# A nanobody interface on a *Myroides* lipocalin

A lone arginine, set among aromatic and acidic side chains on the target's strands, distinguished the site studied here. The target was a lipocalin family protein from *Myroides*, and the binder was a nanobody, numbered sequentially rather than by an antibody scheme. All structures were modelled, and each mutation's effect on binding was computed rather than measured.

Target sequence: MSKQEIMYSHVEDIMGGSTLACSSDDNSSTPDYKTSIQGTWKDSKTIFLDKDKKVIGEELASDNNGCGIDEREFKGDVANFKYYYKKIVGNTSECVTDEFTDKFEIKGNKISFIDEEGEIEEYEITELNKSKLVILDLEEVTESEVEGYPKGTVYIKLELVRK

Starting nanobody: QVQLVESGGGLVQAGGSLRLSCTASGYTFRINIMAWYRQAPGKERELVAAIDRDGSANYADSVKGRFTISRDNTKNTVSLQMDSLKPEDTAVYYCNAKKLRHMDSGGSNFWGQGTQVTVSS

The two are predicted to dock like this:
């Protein structure tokens, strides 16, 4: 049972006029991204930005050569990451799933992941609603041409959709 | 956050051998792929060999049968044994490591400073 079933913003049976008033109660305070981010998200697209954070391109999320689309699951204060890739085994290949879990914290519109060594990766939530999550990686891209990104890429956003 | 240090380059006669080594330090958790690239003067940087955590290796056609990539995950070291060297193997060789990031499907690349390999005829 997901926390989305508790959020009034997606419960249809109370979407009358008084339901809009419940949404107004949420609007009188800081958005609760910790609650809204809960659940499982699938990668949807990567958005490429220049040094001024102007959009210069996008590409659809990879299905990892038919192995699956990467997923992020937020559950309480931990996040689980599921990555798919195709591994070459002699003259054949197989699909592999790598999974790991780290703690996360949200402060305002910033989300931070803390790894096993205590190192922090920080991102900015630029959009979060019932069906869409958009995350800006605050770390600059250092070798865009090697990654196959559009020339001039300095930042990236990852857009995810709820699974 | 990850630093890569190459060693083992130098001058060698055609037909000779060299072994390159690269050690990753700093935060090396989740390094997924390690690789060697090379760049000759006036040419694009090109992949030479890559190896994943399971030891699966891929090679450029120009080096197959002559070069062997290997990896020691306990020391975070990747090596390139280069045999039967030819003058066209002359280049700066770069170590590369790719680390998974939490919210970036492309991952992060880290590069060494490069080591010169010169093969004289």
């Amino acid at each position: 049972m997901s926390k989305q079933e508790i959020m009034y913003s997606h419960v249809e049976d109370i979407m009358g006029g008084s339901t809009l008033a419940c949404s107004s109660d949420d609007n009188s305070s800081t958005p609760d991204y910790k609650t809204s981010i809960q659940g499982t998200w699938k990668d949807s697209k990567t958005i490429f930005l220049d040094k001024d954070k102007k959009v210069i391109g996008e590409e659809l999320a990879s299905d990892n050569n038919g192995c699956g689309i990467d997923e992020r699951e937020f559950k309480g204060d931990v996040a689980n990451f599921k990555y798919y890739y195709k591994k070459i085994v002699g003259n054949t290949s197989e699909c592999v799933t790598d999974e790991f879990t780290d703690k996360f914290e949200i402060k305002g519109n910033k989300i931070s992941f803390i790894d096993e060594e205590g190192e922090i990766e920080e991102y900015e939530i630029t959009e979060l609603n019932k069906s869409k999550l958009v995350i800006l990686d605050l770390e600059e891209v250092t070798e865009s041409e090697v990654e196959g990104y559009p020339k001039g890429t300095v930042y990236i956003k990852l857009e995810l959709v709820r699974k | 956050q990850v630093q890569l240090v190459e060693s083992g380059g130098g001058l060698v006669q055609a037909g000779g051998s060299l072994r390159l080594s690269c050690t990753a330090s700093g935060y090396t958790f989740r390094i997924n792929i390690m690789a060697w690239y090379r760049q000759a003067p006036g040419k694009e940087r090109e992949l030479v060999a890559a190896i994943d955590r399971d030891g699966s290796a891929n090679y450029a056609d120009s080096v197959k049968g002559r070069f062997t990539i290997s990896r020691d995950n306990t020391k975070n070291t990747v090596s390139l044994q280069m045999d039967s060297l030819k003058p066209e193997d002359t280049a700066v060789y770069y170590c590369n490591a790719k680390k998974l990031r939490h919210m970036d499907s492309g991952g992060s690349n880290f590069w060494g400073q490069g080591t010169q390999v010169t093969v004289s005829s």

Each step mutated the nanobody and compared it with the parent sequence, the best design up to that point.

## CDR3 and the target's strands

Step 1, p.Ser105Asn, altered a CDR3 serine that only grazed the target's Asp43, Thr46, Asp70, Arg72 and Leu158. Predicted affinity held level, and the parent sequence was kept. Asparagine formed a hydrogen bond to target Thr46, apparently too small a gain to matter.

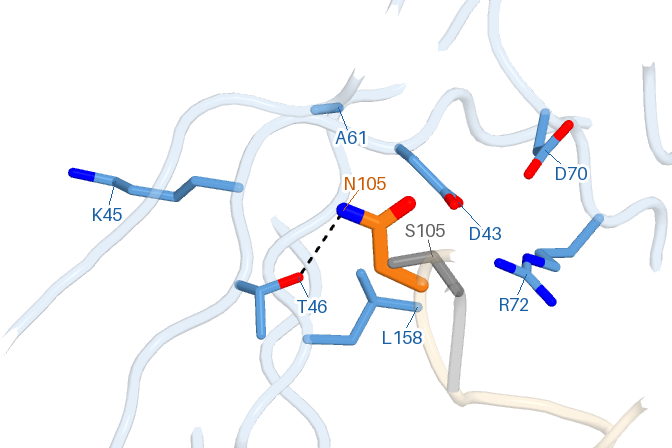
The p.Ser105Asn site near target Thr46 and Arg72, with the old side chain gray, the new one orange and target residues blue, as in all close-ups. Dashes in these pictures mark polar contacts in a single prediction; some don't hold up in repeat predictions, and the text doesn't count them.

Step 2, p.His102Arg, replaced a CDR3 histidine that lay against target Phe81 and Phe113 and hydrogen-bonded to target Asp102 and Glu121. Computed binding was essentially unchanged, so histidine stayed. Arginine preserved the aromatic packing and backbone hydrogen bonds and formed salt bridges with target Asp102, Asp115 and Glu121. Either side chain could apparently satisfy these acids.

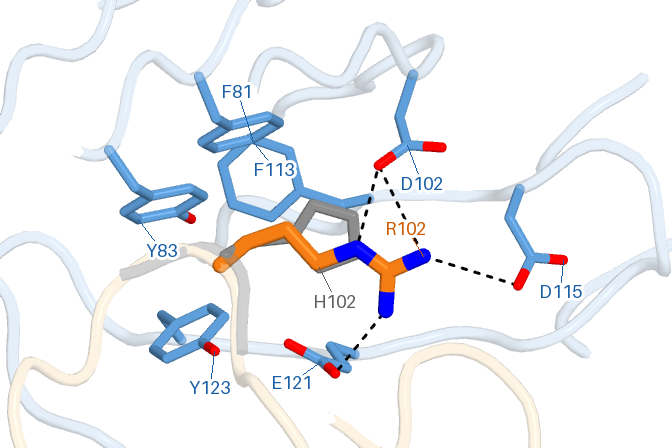
The p.His102Arg mutation among target Phe81, Asp102, Phe113, Asp115 and Glu121.

Step 3, p.Met103Trp, enlarged the neighbouring residue, which nestled among target Arg72, Phe74, Phe113, Tyr123, Ile135 and Leu160. Predicted affinity fell sharply, and the mutation was dropped. No reliable pose emerged, leaving the cause uncertain, but a rigid indole may not fit a pocket that accommodated flexible methionine.

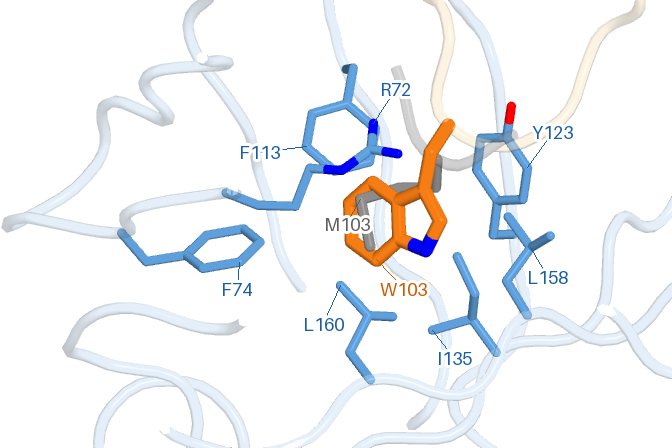
The p.Met103Trp site with target Arg72, Phe74, Phe113, Tyr123, Ile135 and Leu160.

## CDR2 and the flanks of CDR3

In step 4, p.Asp54Gln removed a CDR2 charge paired with target Lys87. The variant scored level with the parent sequence and was not adopted. Glutamine merely brushed target Tyr85 and Asp98, but the pose shifted and binder Asp52 gained a hydrogen bond to Tyr85, perhaps compensating for the lost salt bridge.

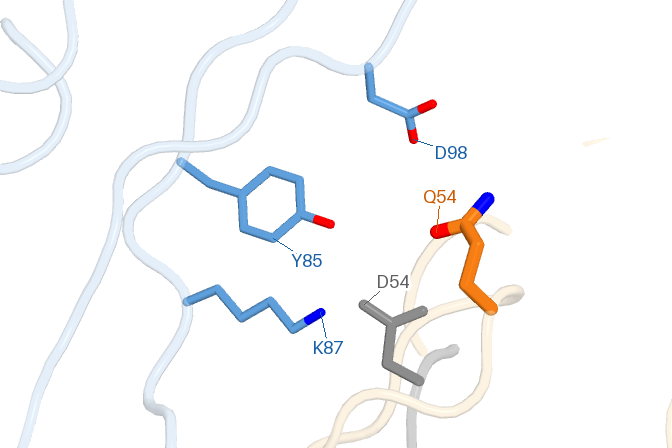
The p.Asp54Gln mutation near target Tyr85, Lys87 and Asp98.

Step 5, p.Gly106Arg, added a side chain where CDR3 had scarcely reached target Glu147 and Tyr149. Computed binding went up, and this became the parent sequence. Arginine formed a salt bridge with target Glu59, hydrogen-bonded to the Glu147 backbone and lay against Tyr149. Its length and charge probably suited this acidic edge, although new contacts from binder Arg30 and Trp111 may also have helped.

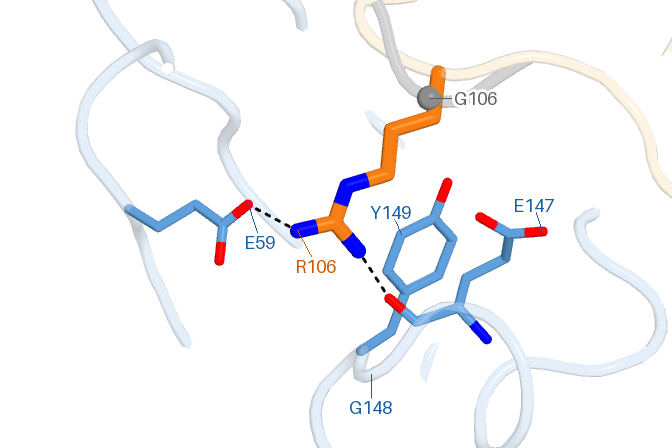
The p.Gly106Arg mutation beside target Glu59, Glu147 and Tyr149.

Step 6, p.Arg106Ser, shortened that same side chain, which had bridged target Glu59, Glu147 and Tyr149. The variant scored below the parent sequence, so arginine remained. Serine made only glancing contacts, and the Arg30 and Trp111 gains vanished, suggesting that polarity without reach or charge was insufficient.

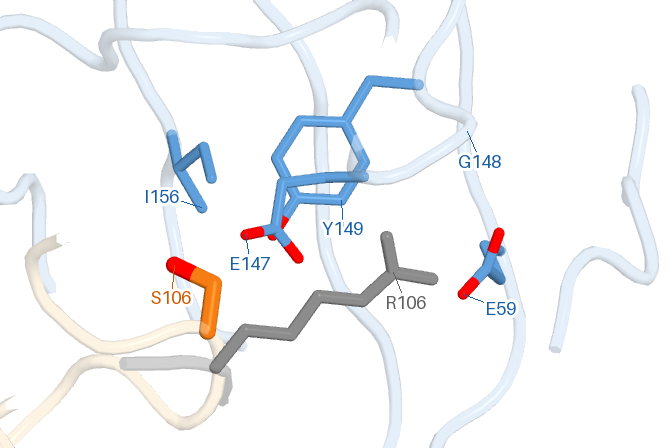
The p.Arg106Ser mutation with target Glu59, Glu147, Tyr149 and Ile156.

Step 7, p.Asn58Met, changed a CDR2 residue with no persistent target contact. Predicted affinity barely moved, and asparagine was retained. Methionine found no steady partner either, and scattered gains and losses elsewhere seemed to cancel.

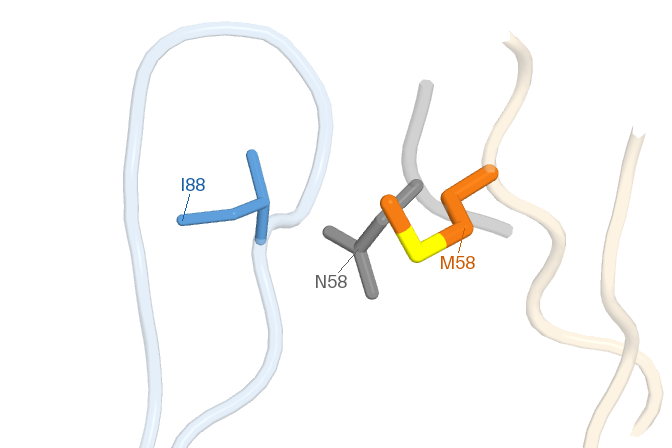
The p.Asn58Met site near target Ile88.

Step 8, p.Lys98His, replaced a CDR3 lysine that formed a salt bridge with target Glu147. The mutation was predicted to improve binding greatly and entered the parent sequence. Histidine packed against Lys3 and Ile6 in the target's N-terminal helix. Binder Ile33 also reached Lys3, and the backbone of binder Thr28 and Phe29 hydrogen-bonded to target Glu117. A compact, largely neutral ring probably sat beside Lys3 more comfortably than another positive charge, letting CDR1 settle.

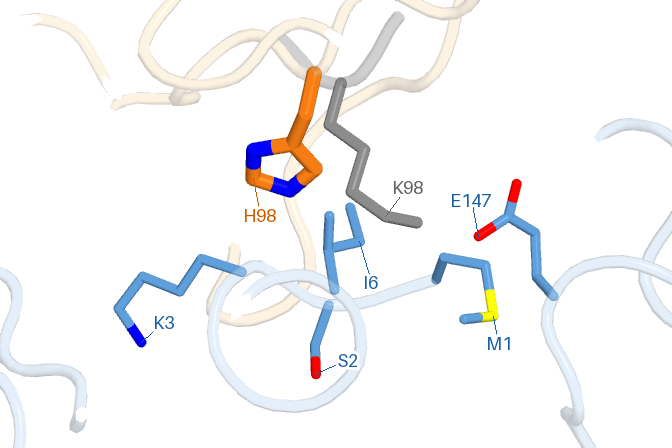
The p.Lys98His mutation with target Lys3, Ile6 and Glu147.

## The aromatic pocket and its rim

Step 9, p.His102Phe, exchanged the histidine bonded to target Asp102 and Glu121 for a nonpolar ring. Computed binding went down steeply, and the variant was discarded. Phenylalanine still packed against target Phe81, Phe113 and Tyr123, but the pose moved and the hydrogen bonds to both acids disappeared. Aromatic packing apparently could not replace them.

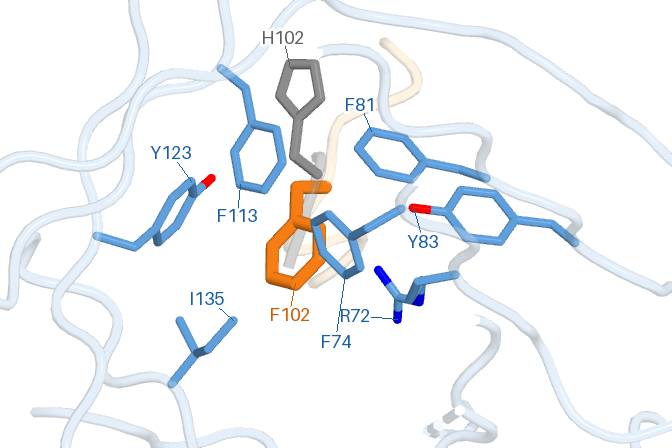
The p.His102Phe mutation among target Arg72, Phe81, Phe113, Tyr123 and Ile135.

In step 10, p.Ser56Phe replaced a CDR2 serine that touched and hydrogen-bonded to target Lys87. Predicted affinity stayed about the same, as did the parent sequence. The ring rested on target Met7, Lys87 and Val89, plausibly trading a polar bond for packing of similar worth.

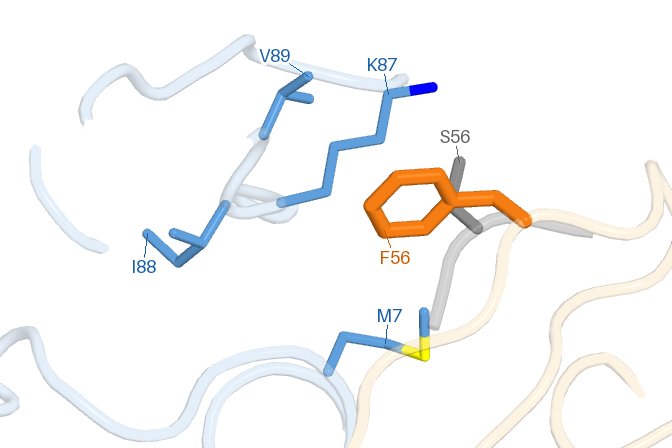
The p.Ser56Phe mutation beside target Met7, Lys87 and Val89.

Step 11, p.Asn109Trp, altered a CDR3 asparagine hydrogen-bonded to target Glu147. It was predicted to destabilize the complex severely and was rejected. Tryptophan only skimmed target Ser144 and Glu145, while binder Arg30 lost its salt bridges to target Asp115, Glu119 and Glu121. The Glu147 bond had also disappeared in step 10 without penalty, so disruption by the bulky ring seemed the likelier cause.

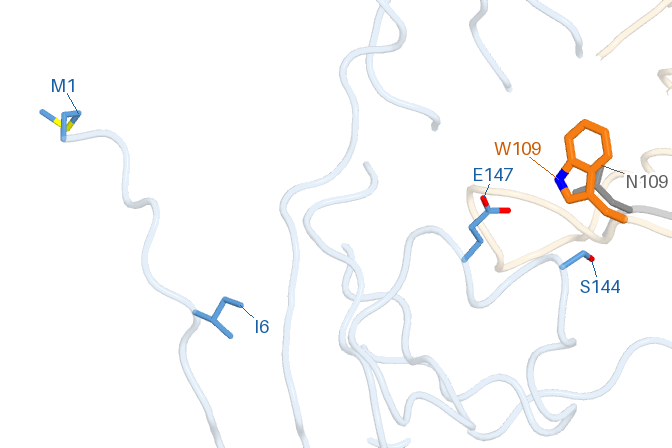
The p.Asn109Trp mutation near target Met1, Ile6, Ser144 and Glu147.

Step 12, p.Arg101Leu, removed a CDR3 arginine paired with target Glu121, Asp137 and Glu139. Computed binding showed little change, and the mutation was not carried forward. Leucine kept the backbone hydrogen bond to target Tyr83 and the packing against Glu121. The contacts did not explain why losing the salt bridges cost so little.

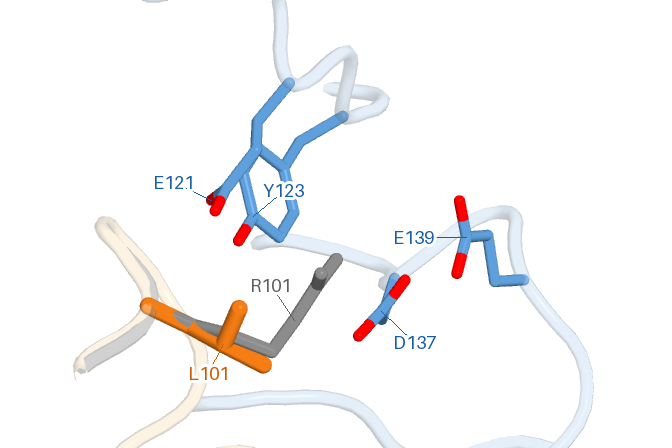
The p.Arg101Leu mutation with target Glu121, Tyr123, Asp137 and Glu139.

Step 13, p.Asn58Gln, lengthened the CDR2 asparagine, which by now touched target Met7 and hydrogen-bonded to the Ile6 backbone. The variant scored on a par with the parent sequence, which was kept. Glutamine still touched Met7 and bonded to its backbone instead. Together with step 7, this suggested a tolerant position.

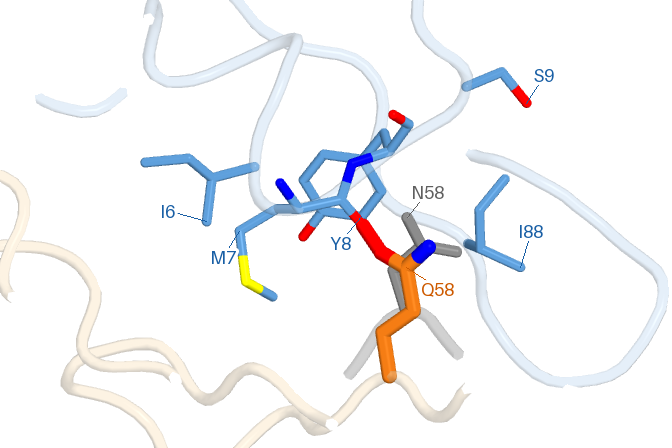
The p.Asn58Gln mutation beside target Ile6, Met7 and Ser9.

## Acidic patches facing CDR1 and CDR3

Step 14, p.Phe29Ser, replaced a CDR1 ring that lay against target Glu116 and Glu117, with a backbone hydrogen bond to the latter. Predicted affinity rose, and the variant became the parent sequence. Serine kept these contacts and added a side-chain hydrogen bond to Glu117. A small hydroxyl probably suited this acidic loop better than a hydrophobic ring.

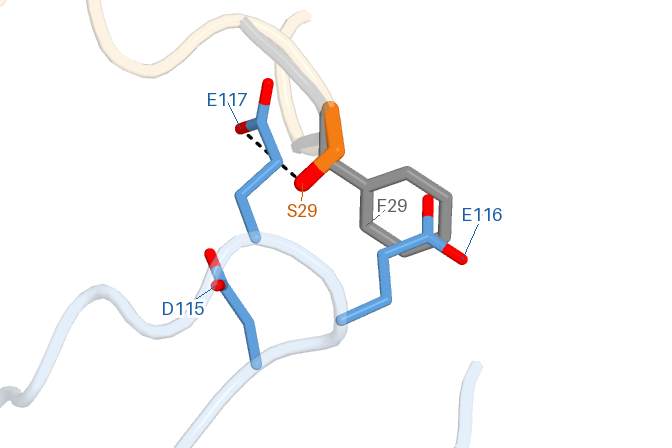
The p.Phe29Ser mutation with target Asp115, Glu116 and Glu117.

Step 15, p.Arg106Gly, restored the original glycine in place of the arginine contacting target Glu59 and Tyr149. The reversion was predicted to impair binding and was set aside. Glycine made only a backbone hydrogen bond to target Asp70, the pose shifted, and CDR1 lost contacts with target Glu116 and Glu117. Arginine thus seemed to help anchor the binder in this background too.

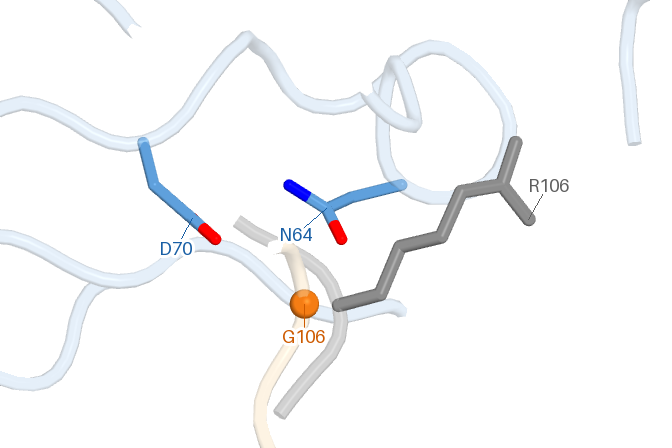
The p.Arg106Gly site near target Asn64 and Asp70, with the old binder laid onto the new pose.

Step 16, p.His102Met, put a flexible, nonpolar chain in place of the histidine held by target Asp102, Glu121 and the surrounding rings. The variant scored far below the parent sequence, and histidine was retained. Methionine packed against target Phe81, Phe113, Tyr123 and Ile135 in a displaced pose, without bonding to either acid. Since arginine had been tolerated and phenylalanine had not, this position appeared to need a side-chain hydrogen-bond donor.

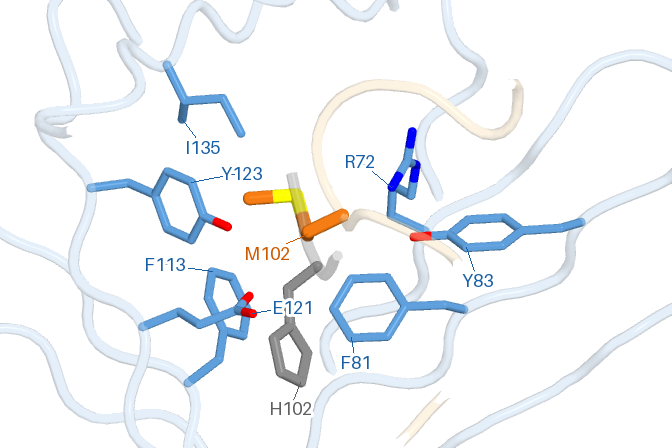
The p.His102Met mutation among target Phe81, Phe113, Glu121, Tyr123 and Ile135.

## The interface as a whole

The best design carried p.Phe29Ser + p.Lys98His + p.Gly106Arg. Its predicted affinity was far above that of the starting nanobody, and its interface was modelled with confidence.

Final nanobody: QVQLVESGGGLVQAGGSLRLSCTASGYTSRINIMAWYRQAPGKERELVAAIDRDGSANYADSVKGRFTISRDNTKNTVSLQMDSLKPEDTAVYYCNAHKLRHMDSRGSNFWGQGTQVTVSS

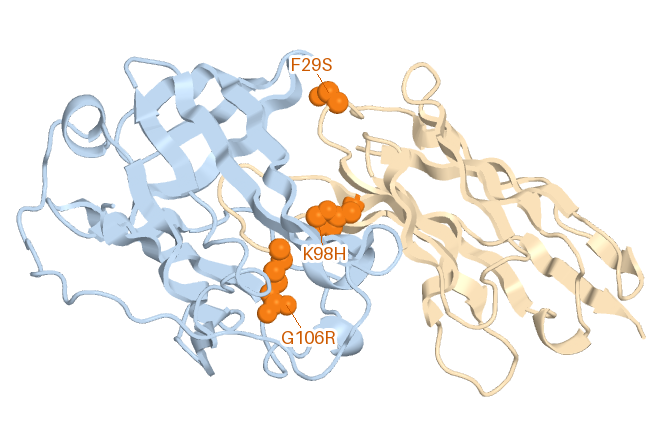
The final complex, with the target pale blue, the binder pale orange and the side chains that differ from the start as orange spheres.

The predictions favored a core built on binder positions 102 and 103, in the aromatic pocket beside target Arg72. Position 102 called for a donor, histidine or arginine, able to meet target Asp102 and Glu121, while flexible methionine suited position 103. Around this core, the models preferred histidine at 98 against the target's N-terminal helix, arginine at 106 reaching target Glu59 and Tyr149, and a small hydrogen-bonding residue at 29 beside target Glu117.

Binder positions 54, 56, 58, 101 and 105 tolerated the substitutions tried, so a salt bridge alone was a poor guide to importance. The predictions argued against nonpolar residues at 102, tryptophan at 103 or 109, and glycine or serine at 106.